Mutating a minibinder against a Chloroflexota nucleotide nucleosidase

The binder covered a surface made mostly of loops on a pyrimidine/purine-5'-nucleotide nucleosidase from Chloroflexota. One loop presented a phenylalanine, a tryptophan and a leucine, with a serine and an arginine on another loop nearby. All structures and outcomes here came from a model, so they are plausible predictions that no experiment has checked.

Target sequence: MKNENCVVAVFGGSRPPSDSAEYAEAYTVGKLLARAGFIVMNGGYAGTMEASARGAKENGGRTLGIISSEFGWLSPNAHLDEIVQSADLFARIREMQTRADAFIVLKGSMGTLAELALVWNLAKIDDKHRKPIVLVGEHWEAVVRAWREHLAVTQEEIELLQIVVHPEQAVEQVTRALRDGYAPSPRTPSSAT

Starting binder, 63 residues: MSWRRASSIEELKEQVAEDAKERYRRGATSDEIKELLREARARGLSDADIEEVKQRLAAWLGI

Structure prediction before any mutation:
Amino acid sequence: MKNENCVVAVFGGSRPPSDSAEYAEAYTVGKLLARAGFIVMNGGYAGTMEASARGAKENGGRTLGIISSEFGWLSPNAHLDEIVQSADLFARIREMQTRADAFIVLKGSMGTLAELALVWNLAKIDDKHRKPIVLVGEHWEAVVRAWREHLAVTQEEIELLQIVVHPEQAVEQVTRALRDGYAPSPRTPSSAT
Amino acid sequence: MSWRRASSIEELKEQVAEDAKERYRRGATSDEIKELLREARARGLSDADIEEVKQRLAAWLGI
Repeated sequence: MKNENCVVAVFGGSRPPSDSAEYAEAYTVGKLLARAGFIVMNGGYAGTMEASARGAKENGGRTLGIISSEFGWLSPNAHLDEIVQSADLFARIREMQTRADAFIVLKGSMGTLAELALVWNLAKIDDKHRKPIVLVGEHWEAVVRAWREHLAVTQEEIELLQIVVHPEQAVEQVTRALRDGYAPSPRTPSSAT
Repeated sequence: MSWRRASSIEELKEQVAEDAKERYRRGATSDEIKELLREARARGLSDADIEEVKQRLAAWLGI
């Protein structure tokens, strides 16, 4: 079965330069998503957004950027087949959440955390049609553990997030979830921090 | 904020970026930032310089 109508949002930092490990990781995610037949969507600007769009385009995929009219002084990257303009930063994140069938979240900064928090909260609310959320990188283990240990985040909420080490695993997880309709499995209840 | 007489293009880029950030903190519209950048070009910034100022501002905003 082809995935050509499924949209995967890729969140990540806007600052990584083209010679960075973060850029290469995002490029690989975009490449692998394109080869799997997914449309790659992101916020349309630089850094990992450019990288994942470029990776998808150079590997036969379609790309979608969601930008904001608040930043009309900034051009989107050159690797987007379609650009959707939203009214503001909040609308931009909401549009990505609405259009995406799944989310891959890379290392980023405050903007990436805002995107993750929104899609995570909405996945909790919609317990019948949850969209997969996959976090890439070992650093997310420490971050998620800290949230579980120090915030009022519950075990059930943590289990909505799948953490993988490598981009290949993330694309495999998304592919499995969308082809099989599989919801993320809960983490084992005996896991200690 | 009026830009001081810059001794280099790099100094002018820094002053423009800081001016843009301050205007943004005060609620500047996209059109107001475009006008600021147009003024910076008139003061001697090249297309490449303007692009660098834009990228500095985008990085600061996290977008």

At the start, binder I33, K34, K54, L57 and L61 gathered around target W73, while binder Y24 and I63 touched target F71. Each design was built from, and compared with, the best so far, called the incumbent. Mutations always refer to the binder.

Design 1. Applied to the starting binder, I33V, L37I, Q55K and L57F were predicted to strongly disfavor binding. In helix 2, V33 and I37 both touched target W73. In helix 3, K55 made no steady contact, while F57 reached beyond W73 to target F71 and L74. Binder L61 lost W73, so the larger ring may have displaced a useful neighbor.

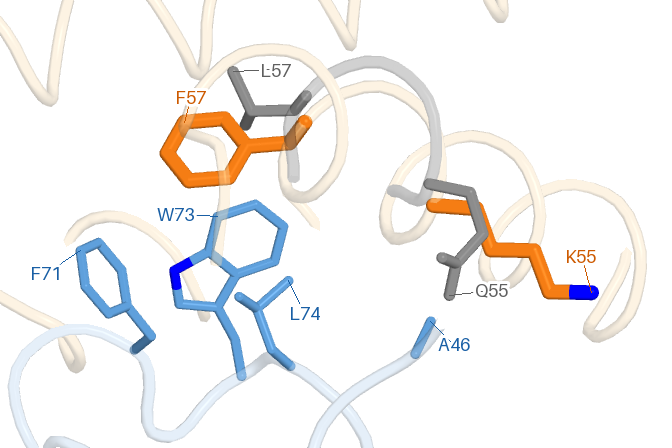
L57F and Q55K near target A46, F71, W73 and L74, with old side chains in gray, new ones in orange and target residues in blue. Dashes in these pictures mark polar contacts in a single prediction; only those that persist from model to model count as bonds in the text.

Design 2. Think of K54I, Q55F, A59L and G62N as a large predicted downgrade to binding. The model could not place this binder reliably. K54 had hydrogen-bonded to the backbone of target W73, which an isoleucine side chain cannot do, and A59 had rested against target R15. Any of the four mutations could have contributed.

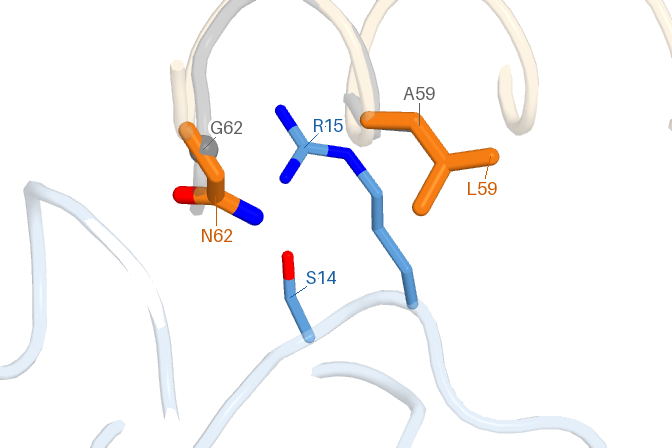
G62N and A59L near target S14 and R15, overlaid on the earlier pose.

Design 3. L37V and I63E in the binder were expected to lower affinity sharply. No dependable complex emerged. L37 had only grazed target W73, but the terminal I63 had nestled against target Y45, F71 and L74. A carboxylate probably suited that greasy patch poorly.

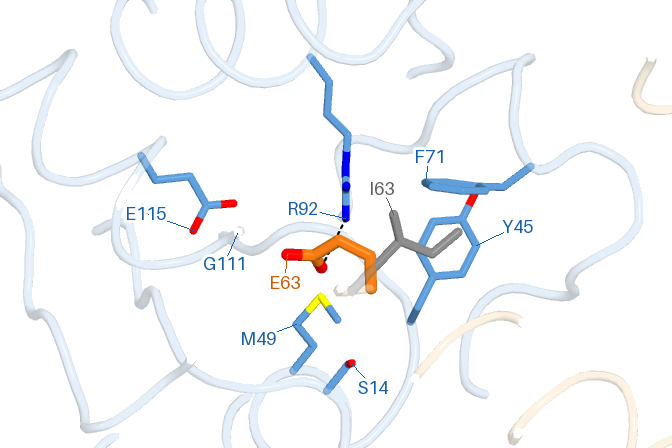
I63E among target Y45, M49, F71, R92 and E115.

Design 4. Adding S30D and G62D was predicted to make binding tighter. At the start of helix 2, S30 had hydrogen-bonded to the backbone of target G72. D30 kept that bond, added one to the W73 backbone and touched target E70, as suits a carboxylate accepting bonds from backbone NH groups. In the tail, G62 had hardly met the target, whereas D62 hydrogen-bonded to target S14 and lay against the positively charged R15. Binder L37 also settled against W73. Either aspartate may have driven the gain, and both were carried into the new incumbent.

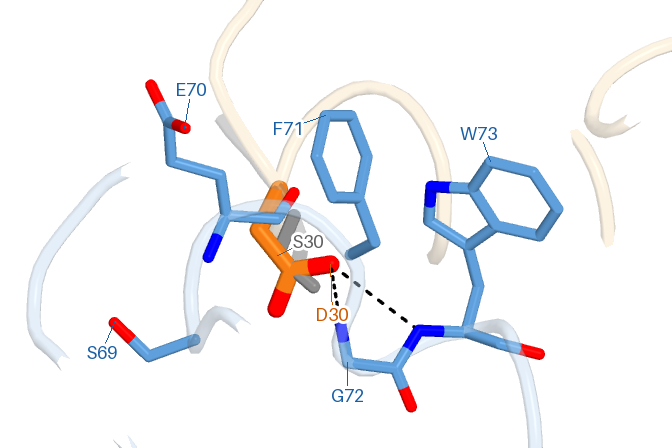
S30D beside target S69, E70, F71, G72 and W73.

Design 5. Once K54F and L61M were in the sequence, predicted affinity was far lower. M61 touched target F71 and W73 as the leucine had. F54 stayed against W73 but lost the backbone hydrogen bond, and binder L37 slipped off that tryptophan. Hydrophobic contact alone seemed a poor substitute for lysine, which offers both a carbon chain and a donor at its tip.

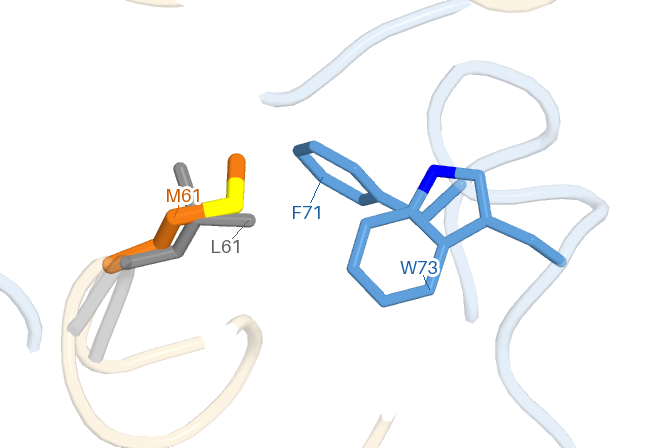
L61M beside target F71 and W73.

Design 6. Applied to the incumbent, I33M, K54V, A58D and I63M heavily disfavored binding in the model. M33 stayed on target W73. In helix 3, D58 traded alanine's contact with target L74 for hydrogen bonds to target S14 and A46, and M63 reached target Y45 and L89. However, V54 left W73 for L74, and binder Y24 lost a hydrogen bond to W73. The new bonds apparently could not offset a looser hold on the tryptophan.

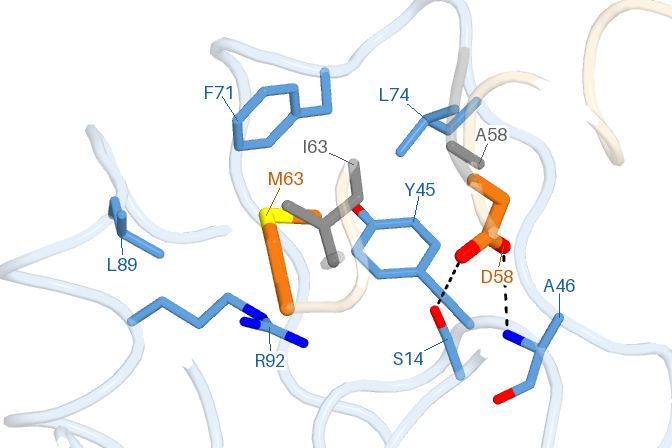
I63M and A58D among target S14, Y45, A46, F71, L74 and L89.

Design 7. I33P, A59S, D62N and I63L amounted to a major predicted downgrade. S59 kept its backbone bond to target R15, L63 remained on target F71 and L74, and N62 bonded to R15 in place of S14. P33 still touched target W73, but binder Y24 and L37 no longer did. Proline, lacking a backbone NH, may have distorted helix 2.

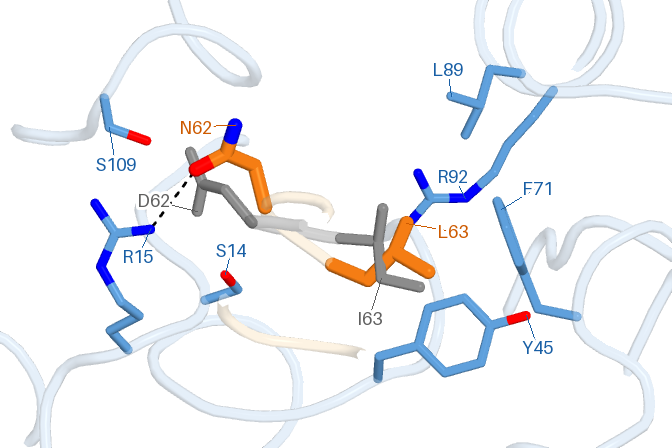
I63L and D62N near target S14, R15, Y45 and F71.

Design 8. Y24W, L37A, A58G and A59E were expected to cut affinity substantially. The binder's position became uncertain. In helix 1, Y24 had touched target F71 and W73 and hydrogen-bonded to the latter, a fit that a bulkier ring might not reproduce. L37A and A58G also trimmed side chains that had met target W73 and L74, respectively.

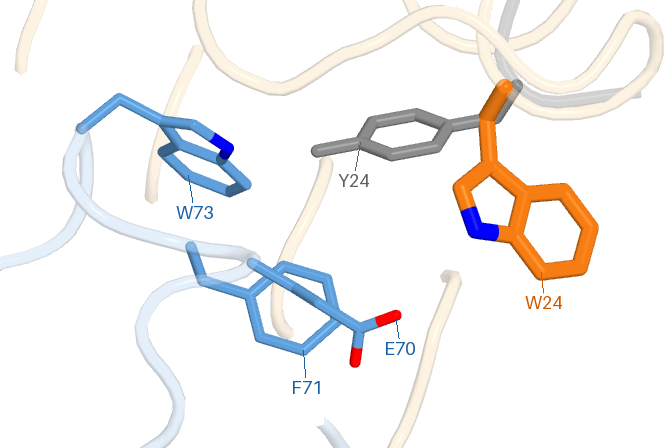
Y24W near target E70, F71 and W73, overlaid on the earlier pose.

Design 9. Adding D30A, K54E, A58L and D62Q made the modelled binding much weaker. L58 spread across target S14, Y45, A46 and L74, and Q62 bonded to target S109 and G111. Meanwhile, A30 and E54 lost the hydrogen bonds to the target's G72–W73 backbone. Those bonds plausibly mattered more than the extra surface covered.

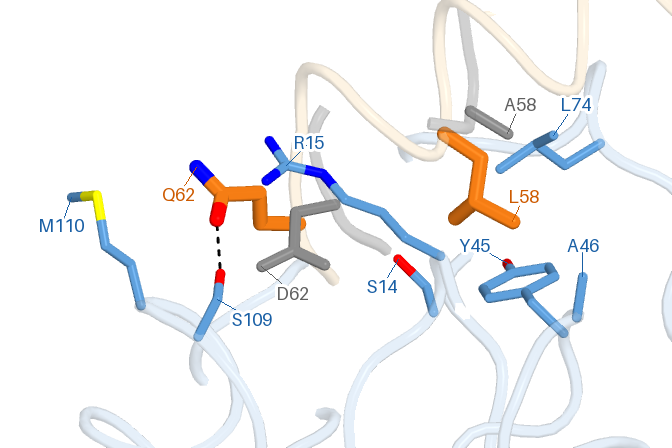
D62Q and A58L near target S14, R15, Y45, A46, L74 and S109.

Design 10. With D30H and Q55F in place, computed affinity was much lower. The model found no convincing arrangement. Q55 had only brushed target L74, while D30 had been bonded to the backbone of target G72 and W73. A bulky, mostly neutral histidine probably could not mimic that compact acceptor, although F55 may have shared the blame.

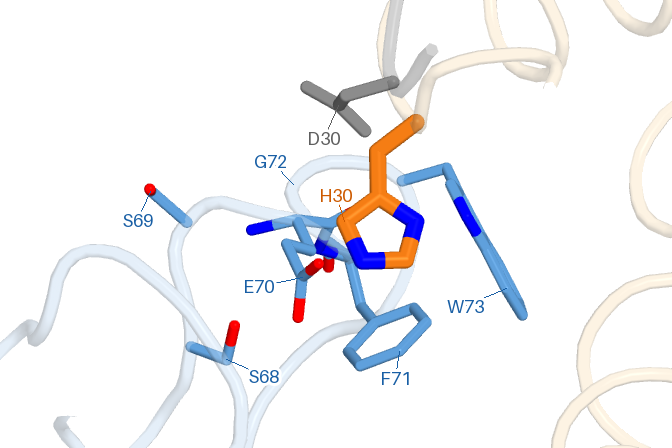
D30H beside target S68 through W73, overlaid on the earlier pose.

Design 11. Applied to the incumbent, Y24N, I33L, A59S and D62E were predicted to disfavor binding severely. No trustworthy placement resulted. N24 removed the ring that had met target F71 and W73, and E62 kept its charge but lengthened the side chain that had bonded to target S14. Either could have spoiled the fit.

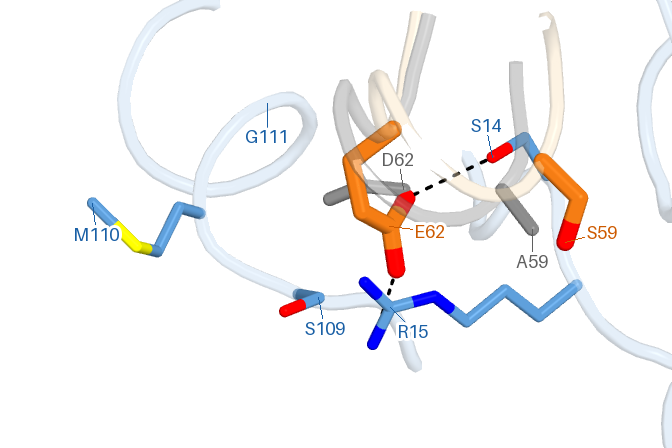
D62E and A59S near target S14, R15 and S109.

Design 12. Think of K34E and D62N as a steep downgrade in predicted binding. K34 had lain along target G72 and W73. E34 bonded to the W73 backbone, while binder D30 lost its own bond there, suggesting that the two acids competed. N62 swapped target S14 for bonds to R15 and S109, but gave up the charge that complemented the arginine.

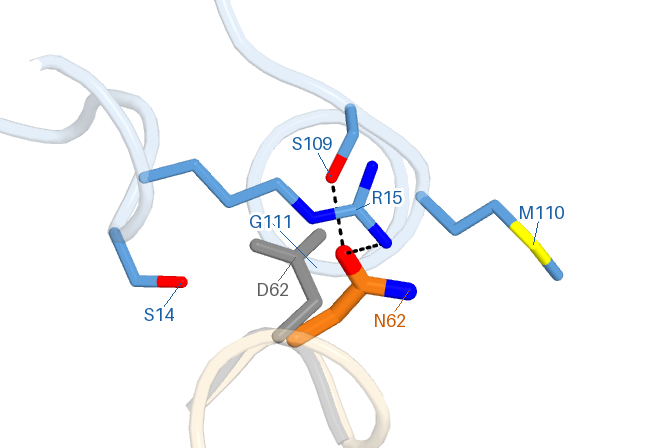
D62N among target S14, R15, S109, M110 and G111.

Design 13. D30S, K34F, A58Q and D62A in the binder were expected to lower affinity greatly. F34 preserved the contacts with target G72 and W73, and Q58 gained a bond to the target A46 backbone. But S30 lost the W73 backbone bond, and A62 scarcely reached target S14 or R15. Removing both aspartates likely undid the gain from design 4.

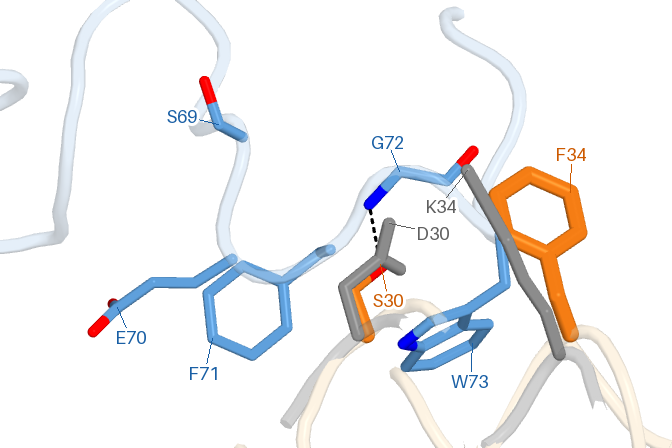
D30S and K34F beside target E70, G72 and W73.

Design 14. Adding L57W and D62P was predicted to make binding far weaker. The model did not settle on a binding mode. Tryptophan may have crowded the space where L57 had met target W73, echoing the phenylalanine in design 1. Proline also removed the carboxylate that had bonded to target S14, and would have stiffened the tail.

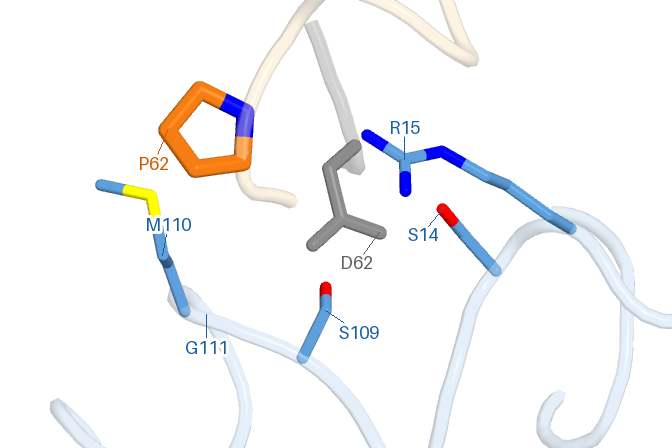
D62P near target S14, R15 and G111.

Design 15. Once D30S, I33V, K34P and A58I were in, predicted affinity fell a long way. V33 and I58 touched target W73, and binder D62 formed a salt bridge with target R15. Yet S30 made no backbone bonds to the target, and P34 had nearly left W73. Helix 2 seemed to have lost much of its hold on the loop.

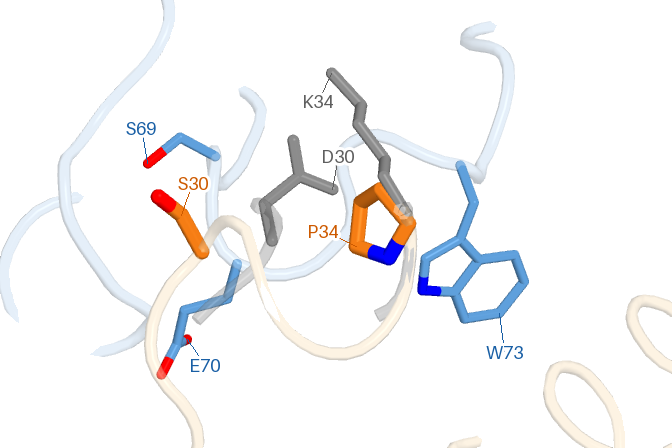
D30S and K34P near target S69, E70 and W73, with the old binder overlaid on the new pose.

Design 16. Applied to the incumbent, Y24L, K34E, R56Y and I63F strongly disfavored modelled binding. Position 56 made no steady contact before or after. L24 lost target F71 and the hydrogen bond to W73, E34 drew back from target G72 and W73, and F63 exchanged target L74 for L89. Thinner coverage of the aromatic loop was a likely cause.

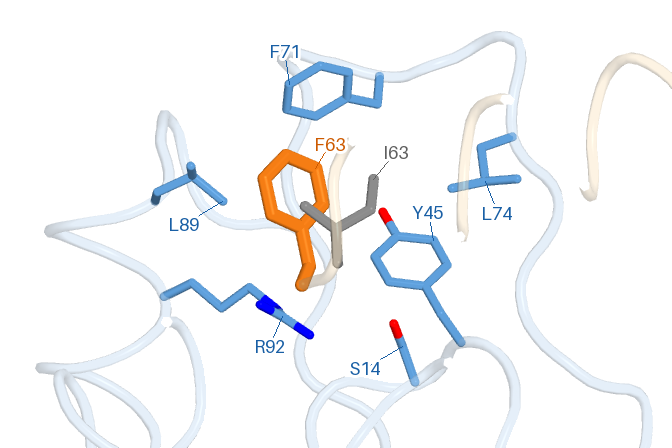
I63F among target Y45, F71, L74 and L89.

Design 17. R4T, Q15L, E32D and L57I came out as a predicted upgrade to binding. Binder positions 4, 15 and 32, in the opening loop, helix 1 and helix 2, had no steady target contact in either version. I57 met target W73 just as L57 had, so the contacts did not explain the gain. A subtler fit or an effect on the binder's own fold was possible. All four mutations were carried forward.

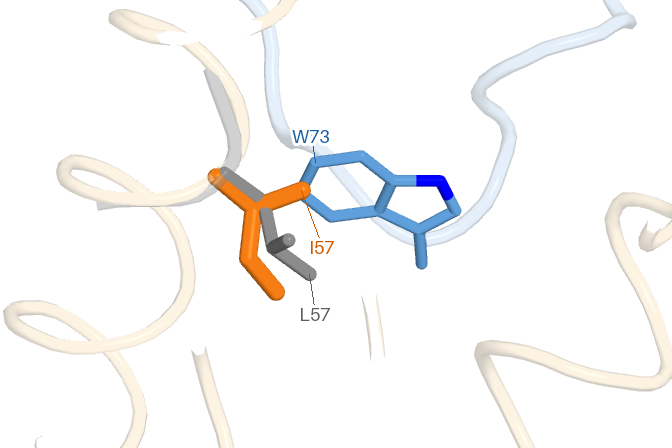
L57I beside target W73.

Design 18. K54H, Q55N, A58I and L61F were expected to lower affinity by a wide margin. The model gave no reliable docked structure. These helix 3 mutations removed the lysine bonded to target W73 and enlarged the residues facing target L74 (position 58) and F71 and W73 (position 61). Lost bonding and crowding were both plausible.

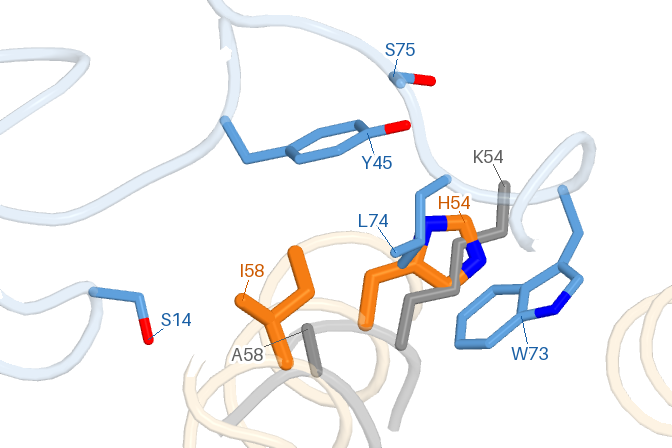
A58I and K54H near target S14, Y45, W73, L74 and S75.

Design 17 was the best overall, carrying R4T, Q15L, S30D, E32D, L57I and G62D. Its interface was modelled with confidence, and it was predicted to bind far better than the starting binder.

Final sequence: MSWTRASSIEELKELVAEDAKERYRRGATDDDIKELLREARARGLSDADIEEVKQRIAAWLDI

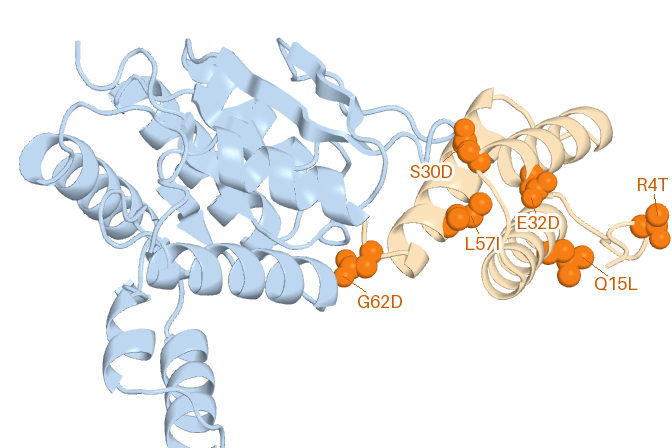
The final complex, with the target in pale blue, the binder in pale orange and side chains that differ from the start as orange spheres.

Mutations always came in groups, so single-position preferences remain inferences. The predictions favored enclosing target W73 with binder Y24, the aliphatic I33, L37, I57 and L61, and the carbon chains of K34 and K54. They also favored hydrogen bonds to the target's G72–W73 backbone from a short acid at binder position 30 and a lysine at 54. At the other end, they favored alanines at binder 58 and 59, aspartate at 62 facing target S14 and R15, and isoleucine at 63 against target Y45, F71 and L74.

The predictions went against designs with aromatic rings at binder 57 or 61, prolines in helix 2, an acid at 34 or 63, or any tested replacement of Y24, D30, K54 or D62. Extra contacts from a larger residue at 58 never rescued a design, so preserving the fit around target W73 looked more valuable than covering more surface.